# Antibody side chains at the surface of a DUF3768 protein

How does an antibody grip a surface where oily and charged groups sit side by side? The target, a DUF3768 domain-containing protein from a Pelagibius species, presents aromatic rings, prolines and an isoleucine among glutamates and a lysine. A binder has to cover the nonpolar groups without leaving the polar ones short of partners. Every structure and binding effect described here is a computational prediction, not a measurement.

Target sequence: MTTTAQTDCGESGTNGATEAMRRVSIIGKQNDRYRSTLNGDAEIKGKIVTTPGIRENGPDFLMAALRAVRDFKEFSSDNDPYNEHEFGSVEVMGIKIFWKIDIYDAAYQYGSSKPADPSQSRRVLTLMLPIEY

Starting antibody Fv: VH: EVQLQESGPSLVKPSQTLSLTCSVTGDSVTRNGWSWIRKFPGNKLEYMGYIAVDGETAYHPSLKSRISITRDTSKNQHYLQLSSVTTEDTATYYCANNPPDYWGEGTLVTVSA VL: DIVLTQSPATLSVTPGDSVSLSCRASQSVGSLLHWYQQKSHESPRLLIKYADERMSGIPSRFSGSGSGTDFTLSINSVETEDFGMYFCQQISGNLATFGGGTKLEIK

Predicted starting complex, target first:
């Protein structure tokens, strides 16, 4: 599952479109691995960050939020048009939260130039309240 | 880099609907939440409501029956509609991101017969 | 509903004075409180987020403190450019609310 990807996305039925769809599938699967293991994957490295709004709802809420994000499956073309599985919305204990994954270079300074290459990429999963984003 | 600009009428008659546009540059309207805030003549701020990244809205309870915040992704704009206005709605209206750290310049709307 | 009470309503000072502006919440908001400045004829500006996190570009003479229900914005050695309105805002509830503001004016 270690394929260098280009960010040229297209739907045309050509070899270029097939390769773009394959690269998108790789990134989405890597994002799923990263999220579903809560940064526990040996290859897909990153951080998990929570906003004050998430933390100040208490430890029970934080744990429920992490479980809900880990288990999230509700992707659609409306909320996930590029099929990269990088954002979602879920209700936790009656409170809506957002989560997102951003893919950075290994220094966490700029966006990754090769997001499908785990050696050059670091993910940041952020949990937040809608009013914080 | 994010820039916000309010536009719309400066004078609205009582009972009409106030309609304002916020044009966003330097960010996509769907990649952030967006707020509307107004400042009354006595230097009081009111957070009117916001539209979240997922398109859902939250409104100040006193405005809930009269307010609508929407967005148009093709124009990179979001909108405020406030129906059945009275002179009490005279204020400077601002759009901002969510949480508000980038604000538009504000537009004064006077409600007068 | 979370009500924010700012005091004093008006604070008259001479440049060089150090001042503290109070914001009190009707129930705990934890650290979920922001401070804004609005100078005459300008849009509001976010100074401090989450009670004590100064925004980039805000002078170090501004600082925030407090948690729960009692919050303070401190301005050490007020400068002439600091006069204007100061607002607190909570984001702990279902919808954000602002305090009534404190006017900082020249004595």
């Amino acid at each position: 599952m270690t394929t260098t990807a280009q960010t040229d996305c297209g739907e045309s039925g050509t070899n270029g479109a097939t390769e773009a769809m394959r690269r998108v599938s790789i990134i989405g699967k890597q994002n799923d691995r990263y999220r579903s293991t809560l940064n526990g994957d040996a290859e897909i490295k990153g951080k998990i960050v929570t906003t004050p709004g998430i933390r100040e709802n208490g430890p029970d809420f934080l744990m429920a939020a992490l479980r809900a994000v880990r288990d999230f499956k509700e992707f659609s073309s409306d909320n996930d048009p590029y099929n990269e599985h990088e954002f979602g919305s879920v209700e936790v204990m009656g409170i809506k939260i957002f989560w997102k994954i951003d893919i950075y270079d290994a220094a966490y300074q700029y966006g990754s130039s090769k997001p499908a290459d785990p050696s050059q990429s670091r993910r940041v999963l952020t949990l937040m309240l809608p009013i914080e984003y | 880099e994010v820039q916000l600009q309010e536009s719309g009428p400066s004078l609205v008659k009582p009972s009409q609907t106030l309609s304002l546009t916020c044009s966003v540059t330097g960010d996509s309207v769907t990649r952030n939440g967006w707020s509307w805030i107004r400042k009354f003549p006595g230097n009081k701020l009111e957070y009117m409501g916001y539209i979240a990244v997922d398109g859902e809205t939250a409104y100040h309870p006193s405005l809930k029956s009269r307010i609508s915040i929407t967005r148009d992704t093709s124009k990179n704009q979001h909108y405020l509609q406030l129906s059945s206005v009275t002179t009490e709605d005279t204020a400077t209206y601002y759009c901002a991101n969510n949480p508000p750290d980038y604000w538009g310049e504000g537009t004064l709307v006077t409600v007068s017969a | 509903d979370i009500v924010l009470t700012q005091s004093p309503a008006t604070l008259s000072v001479t440049p060089g004075d150090s001042v503290s502006l109070s914001c009190r919440a009707s129930q705990s908001v934890g650290s979920l409180l922001h401070w804004y400045q609005q100078k005459s004829h300008e849009s509001p500006r976010l100074l401090i987020k989450y009670a004590d996190e100064r925004m980039s570009g805000i002078p170090s003479r501004f600082s925030g403190s407090g948690s729960g229900t009692d919050f303070t914005l401190s301005i050490n050695s007020v400068e002439t450019e600091d006069f204007g309105m100061y607002f607190c805002q909570q984001i702990s509830g279902n919808l954000a609310t602002f305090g009534g503001g404190t006017k900082l004016e020249i004595k």

Binder residues carry H: for the heavy chain or L: for the light chain, and unprefixed residues belong to the target. Numbering is sequential along each chain. Each design is made from, and compared with, the parent, meaning the best design so far.

## The aromatic patch and Ile131

H:Val53, in CDR-H2, rests against the target's Phe87, Phe98 and Tyr133. Is any binding benefit predicted from H:V53P?

None. It is a large predicted liability, and the antibody has no reliable placement on the target. Proline restricts the backbone and removes its amide hydrogen, which may distort the loop.

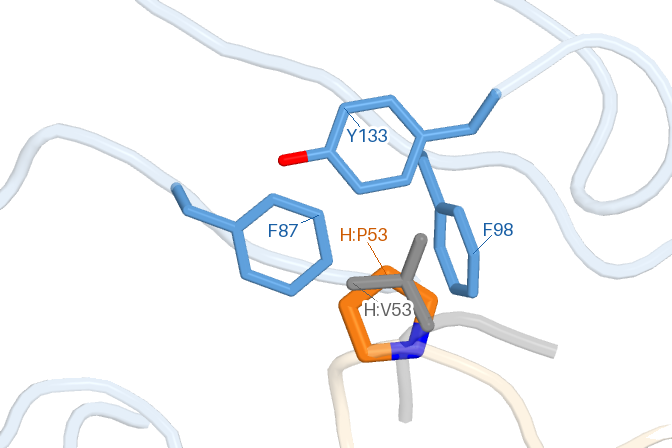
H:V53P beside Phe87, Phe98 and Tyr133, with the old side chain gray, the new one orange and target residues blue. Each close-up shows one of several predicted models, with close polar atoms joined by dashes; only those that persist from model to model count as bonds in the text.

L:Ala96, in CDR-L3, just grazes Ile131. If the parent acquires L:A96L, which way is binding expected to move?

Sharply downward, most likely. No dependable bound structure emerges from the prediction, so the cause is uncertain, though leucine may need more room than this spot offers.

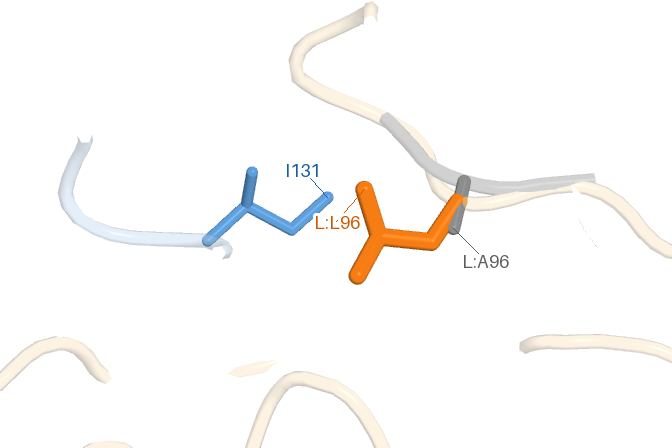
L:A96L near target Ile131, with the variant laid onto the parent's pose.

## CDR-L1 and the Glu56 helix

L:Gly30 lightly brushes Glu56, while L:Ser31 hydrogen-bonds to it through both backbone and side chain. Does L:G30Y together with L:S31N weaken or strengthen the modelled grip?

It weakens the modelled grip greatly, leaving the binding geometry unresolved. Losing either glycine's flexibility or serine's hydroxyl could matter, and this pair cannot separate the two.

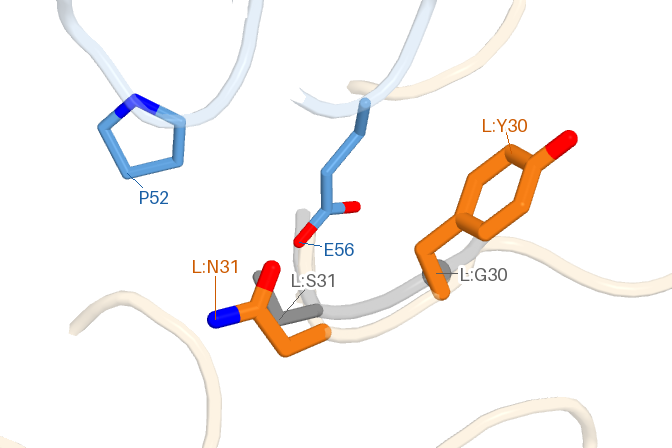
L:G30Y and L:S31N near target Pro52 and Glu56, overlaid on the parent's pose.

L:S31N alone replaces the serine bonded to Glu56 and keeps the neighbouring glycine. Does this design hold the target as well as the parent?

No, it is predicted to hold far less well, with no trustworthy pose. Asparagine can also donate hydrogen bonds, but its longer amide probably cannot reproduce serine's geometry against the carboxylate.

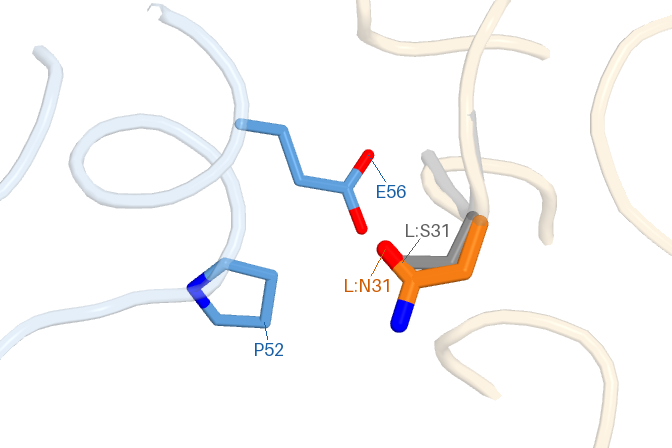
L:S31N near target Pro52 and Glu56, superposed on the parent's pose.

## Packing contacts across both chains

In CDR-H2, H:Ala52 and H:Asp54 both lie against Phe98, and the aspartate forms a salt bridge with Lys96. Up, down or flat: how does H:A52L with H:D54N affect predicted binding?

Far down, and the prediction settles on no clear complex. Leucine adds bulk and asparagine removes the charge facing Lys96, so either or both could be responsible.

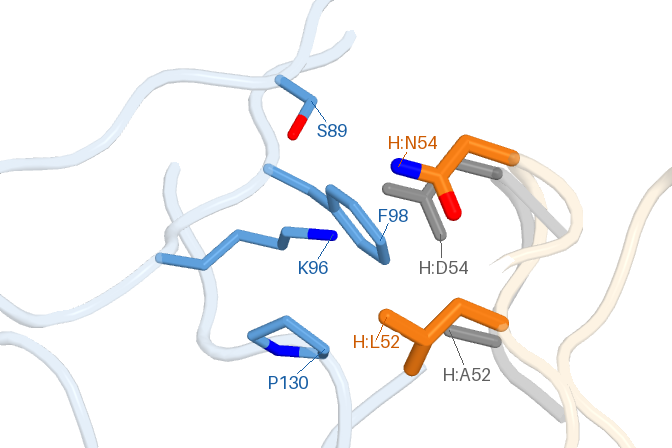
H:A52L and H:D54N placed on the parent's pose, with target Ser89, Lys96, Phe98 and Pro130.

H:Asn98, in CDR-H3, sits against Tyr133. Does H:N98V bring any binding benefit?

None; the computed penalty is large, and the new contacts cannot be read reliably. Tyr133 ends the target sequence, and the polar backbone there may suit an amide better than a branched hydrocarbon.

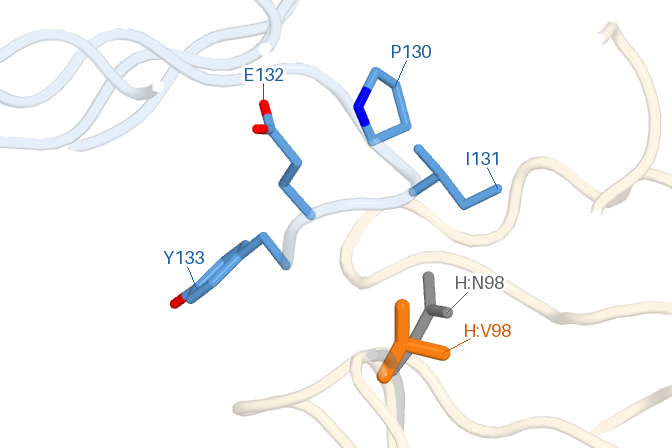
H:N98V laid onto the parent's pose beside target Pro130, Ile131, Glu132 and Tyr133.

L:Leu32 covers Pro52, Gly53 and Glu56 on the helix, while L:Ala96 only skims Ile131. Suppose the parent takes on L:L32V and L:A96I: where does binding go?

Steeply downward, the prediction says, with no convincing bound arrangement. Valine may fall short of the helix, or isoleucine may crowd L:96 as leucine perhaps does. Neither mutation is tested alone.

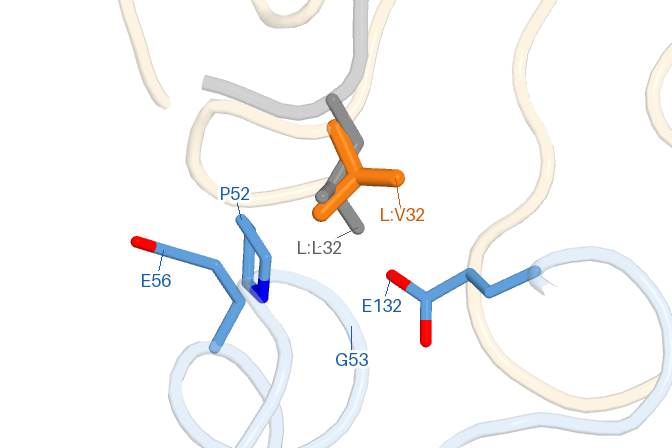
L:L32V with target Pro52, Gly53, Glu56 and Glu132.

H:V53I adds one carbon to the valine touching Phe87, Phe98 and Tyr133. Does it loosen or tighten the grip?

It loosens the predicted grip considerably, and the pose becomes uncertain. No contacts are available to explain this, although isoleucine's shape may fit poorly among the rings.

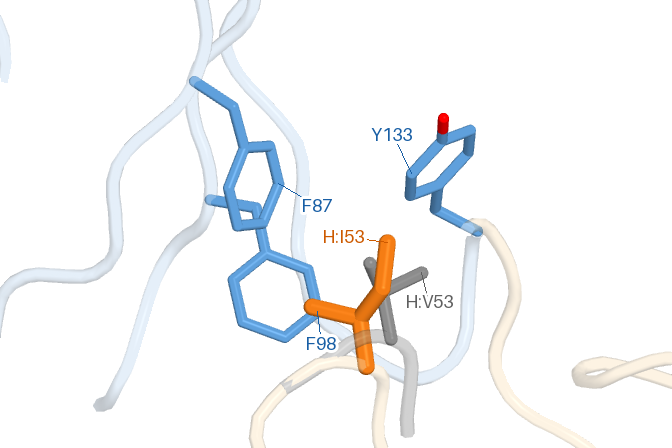
H:V53I overlaid on the parent's pose among target Phe87, Phe98 and Tyr133.

L:Ile91, in CDR-L3, makes a nonpolar contact with Ile131. Does the L:I91V design hold on as well as before?

No, its computed hold is much poorer, and it finds no well-defined position. Removing one carbon plausibly leaves a gap against Ile131.

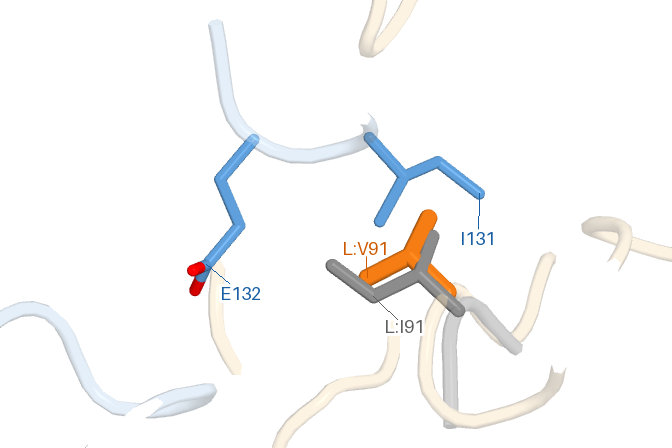
L:I91V beside target Ile131 and Glu132.

## CDR-H3, the target's tail and the nearby helix

H:Pro100, in CDR-H3, has no lasting contact with the target. Does H:P100R send binding up, down or flat?

Up, by a large predicted margin, and this design becomes the parent. The arginine only brushes Ile131, but H:Asn98 gains a hydrogen bond to the backbone of Tyr133. The benefit may therefore be indirect, with the loss of proline letting the loop position that asparagine better.

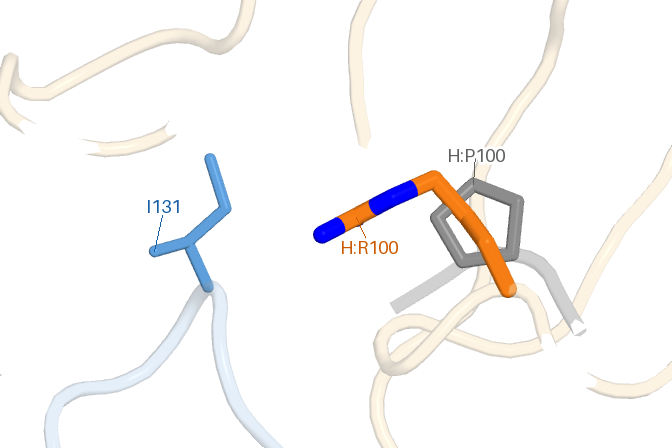
H:P100R near target Ile131.

In this new parent, L:Ser31 still bonds to Glu56 through backbone and side chain. Is there any benefit from L:S31Y?

None, it is a predicted liability. Tyrosine keeps only the backbone bond, and elsewhere H:Glu56 loses its salt bridge to target Lys96. As with asparagine, a longer side chain seems unable to stand in for serine's closely held hydroxyl.

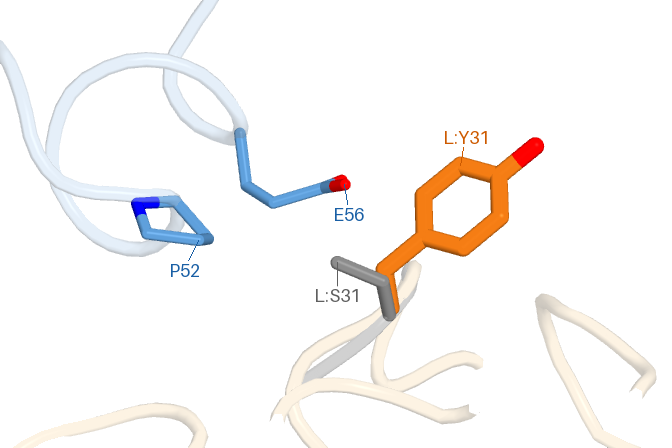
L:S31Y beside target Pro52 and Glu56.

H:Ala52 touches Phe98, while H:Asn98 lies against Tyr133 and hydrogen-bonds to the backbones of Pro130 and Tyr133. If the parent acquires H:A52L and H:N98I, which direction does binding take?

Downward, by prediction. Leucine reaches both Phe98 and Pro130, and H:Pro99 gains contact with Glu132, but isoleucine makes no steady contact. H:Gly33 also loses its backbone bond to Tyr133, and H:Tyr50 leaves Pro130. The lost hydrogen bonds probably outweigh the added packing, although the two mutations' shares are unknown.

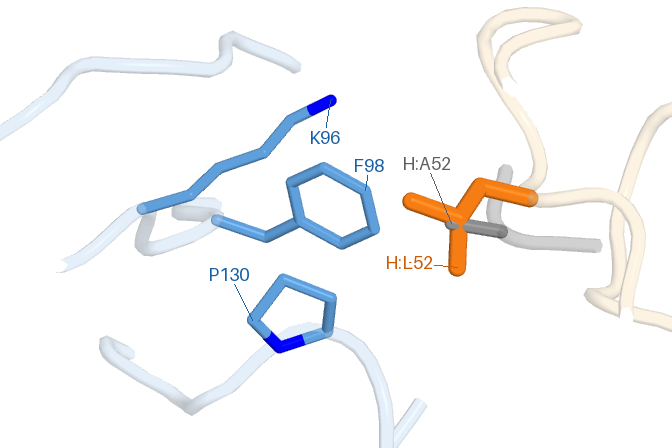
H:A52L with target Lys96, Phe98 and Pro130.

H:Thr30, in CDR-H1, makes no consistent target contact, and H:Pro99 leans on Tyr133. Does H:T30R with H:P99T weaken or strengthen the grip?

It strengthens the predicted grip, and both mutations pass into the parent. H:Arg30 now rests on Pro81, while H:Thr99 just grazes Glu132 and Tyr133. A wider footprint, a more flexible CDR-H3 or both could explain the gain.

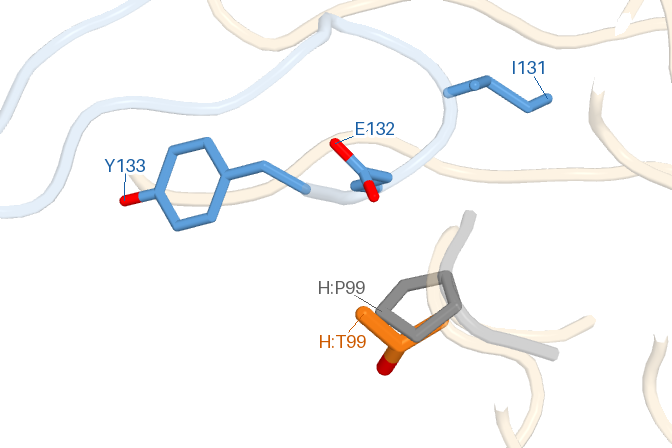
H:P99T near target Ile131, Glu132 and Tyr133.

H:Asp101, further along CDR-H3, has no stable partner on the target. Does the H:D101I design still hold on as well?

Yes, about as well in the prediction, and the parent keeps its aspartate. Isoleucine does not engage the target either, which probably explains why exchanging a charge for a hydrocarbon matters so little.

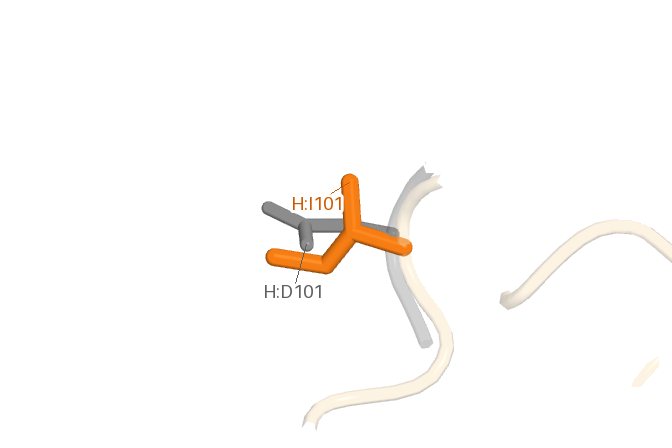
H:D101I, with no target residue close enough to be drawn.

## CDR-H2 at the aromatic patch

H:Val53 still lies against Phe87, Phe98 and Tyr133. Up, down or flat: what does H:V53R do to binding?

Up, as modelled, and the mutation is carried forward. Arginine gives up Phe98 but stays against Phe87 and Tyr133, hydrogen-bonds to Tyr133 and forms a salt bridge with Glu86. Nearby, H:Arg30 gains contact with Tyr82 and H:Arg31 picks up salt bridges with Glu84 and Glu86, although H:Gly33 loses its backbone bond to Tyr133. Arginine likely suits this spot because its flexible stem can lie along the rings while its charged tip reaches the acid.

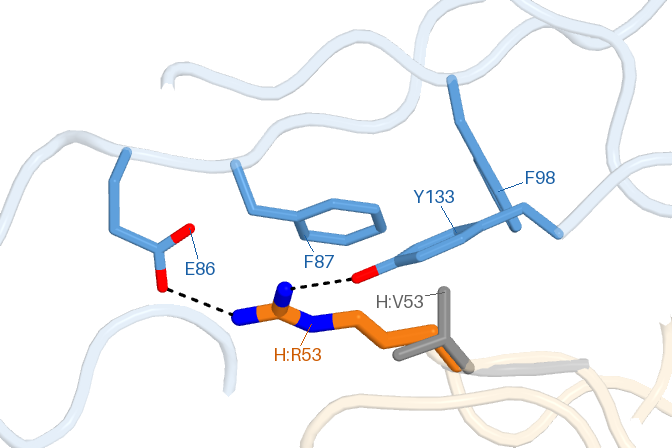
H:V53R among target Glu86, Phe87, Phe98 and Tyr133.

H:Arg53 now engages Glu86, Phe87 and Tyr133. Is any binding benefit expected from H:R53Y?

None. It is a large predicted liability, so arginine stays. Tyrosine contacts Phe87, Phe98 and Tyr133 but lacks arginine's salt bridge and hydrogen bond. H:Arg31 also loses Glu84, and framework residue H:Tyr47 loses Ile131. Aromatic packing apparently cannot make up for the polar network.

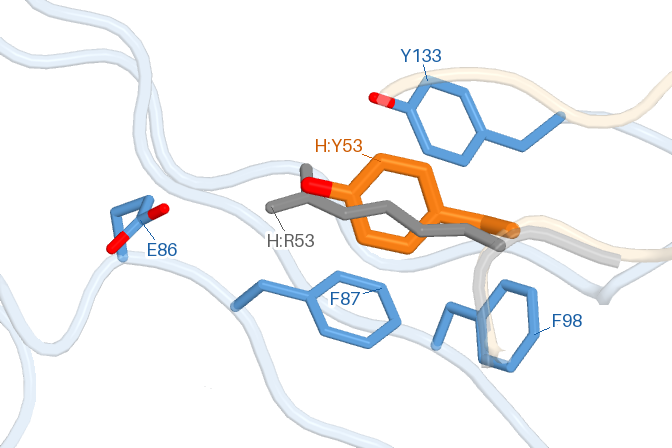
H:R53Y among target Glu86, Phe87, Phe98 and Tyr133.

## The whole interface

The best design carries H:T30R, H:V53R, H:P99T and H:P100R, with the light chain unchanged. It is predicted to bind far better than the start, and its interface is modelled with confidence.

Final sequence: VH: EVQLQESGPSLVKPSQTLSLTCSVTGDSVRRNGWSWIRKFPGNKLEYMGYIARDGETAYHPSLKSRISITRDTSKNQHYLQLSSVTTEDTATYYCANNTRDYWGEGTLVTVSA VL: DIVLTQSPATLSVTPGDSVSLSCRASQSVGSLLHWYQQKSHESPRLLIKYADERMSGIPSRFSGSGSGTDFTLSINSVETEDFGMYFCQQISGNLATFGGGTKLEIK

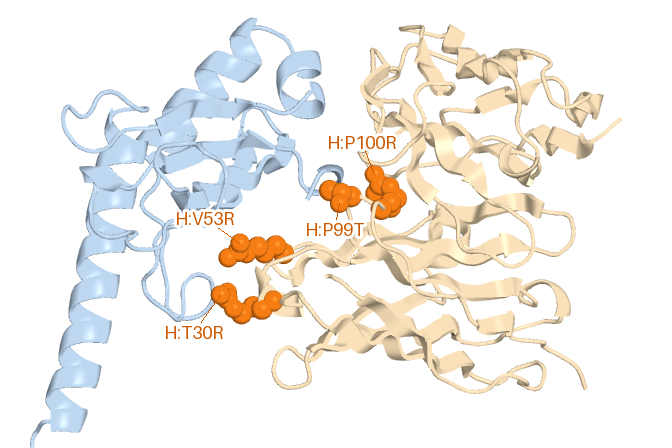
The final complex, with the target pale blue, the binder pale orange and side chains that differ from the start as orange spheres.

The predictions favor positive charge facing Glu84 and Glu86, supplied by H:Arg31 and H:Arg53, with the latter also covering Phe87 and Tyr133. At the target's tail, they favor an amide at H:98 that bonds to the backbone, and arginine over proline at H:100. H:Arg30, which lies on Pro81 and Tyr82, is favored as a pair with H:Thr99.

Around these, small H:Ala52 meets Phe98, and acidic H:Asp54 engages Lys96 and Ser89. H:Tyr47, H:Tyr50 and L:Ile91 provide nonpolar cover for Ile131. At the helix, the favored arrangement has L:Ser31 bonded to Glu56, with L:Leu32 and L:Tyr50 against Pro52.

The predictions argue against longer side chains at L:31, valine at L:91, added bulk at L:96, branched hydrocarbons at H:98, and proline, isoleucine or tyrosine at H:53. Mutations at H:52, H:54, L:30 and L:32 are seen only in losing pairs, so the evidence against them is weaker. Overall, the predictions favor side chains that keep close packing while satisfying the neighbouring charges and backbone groups.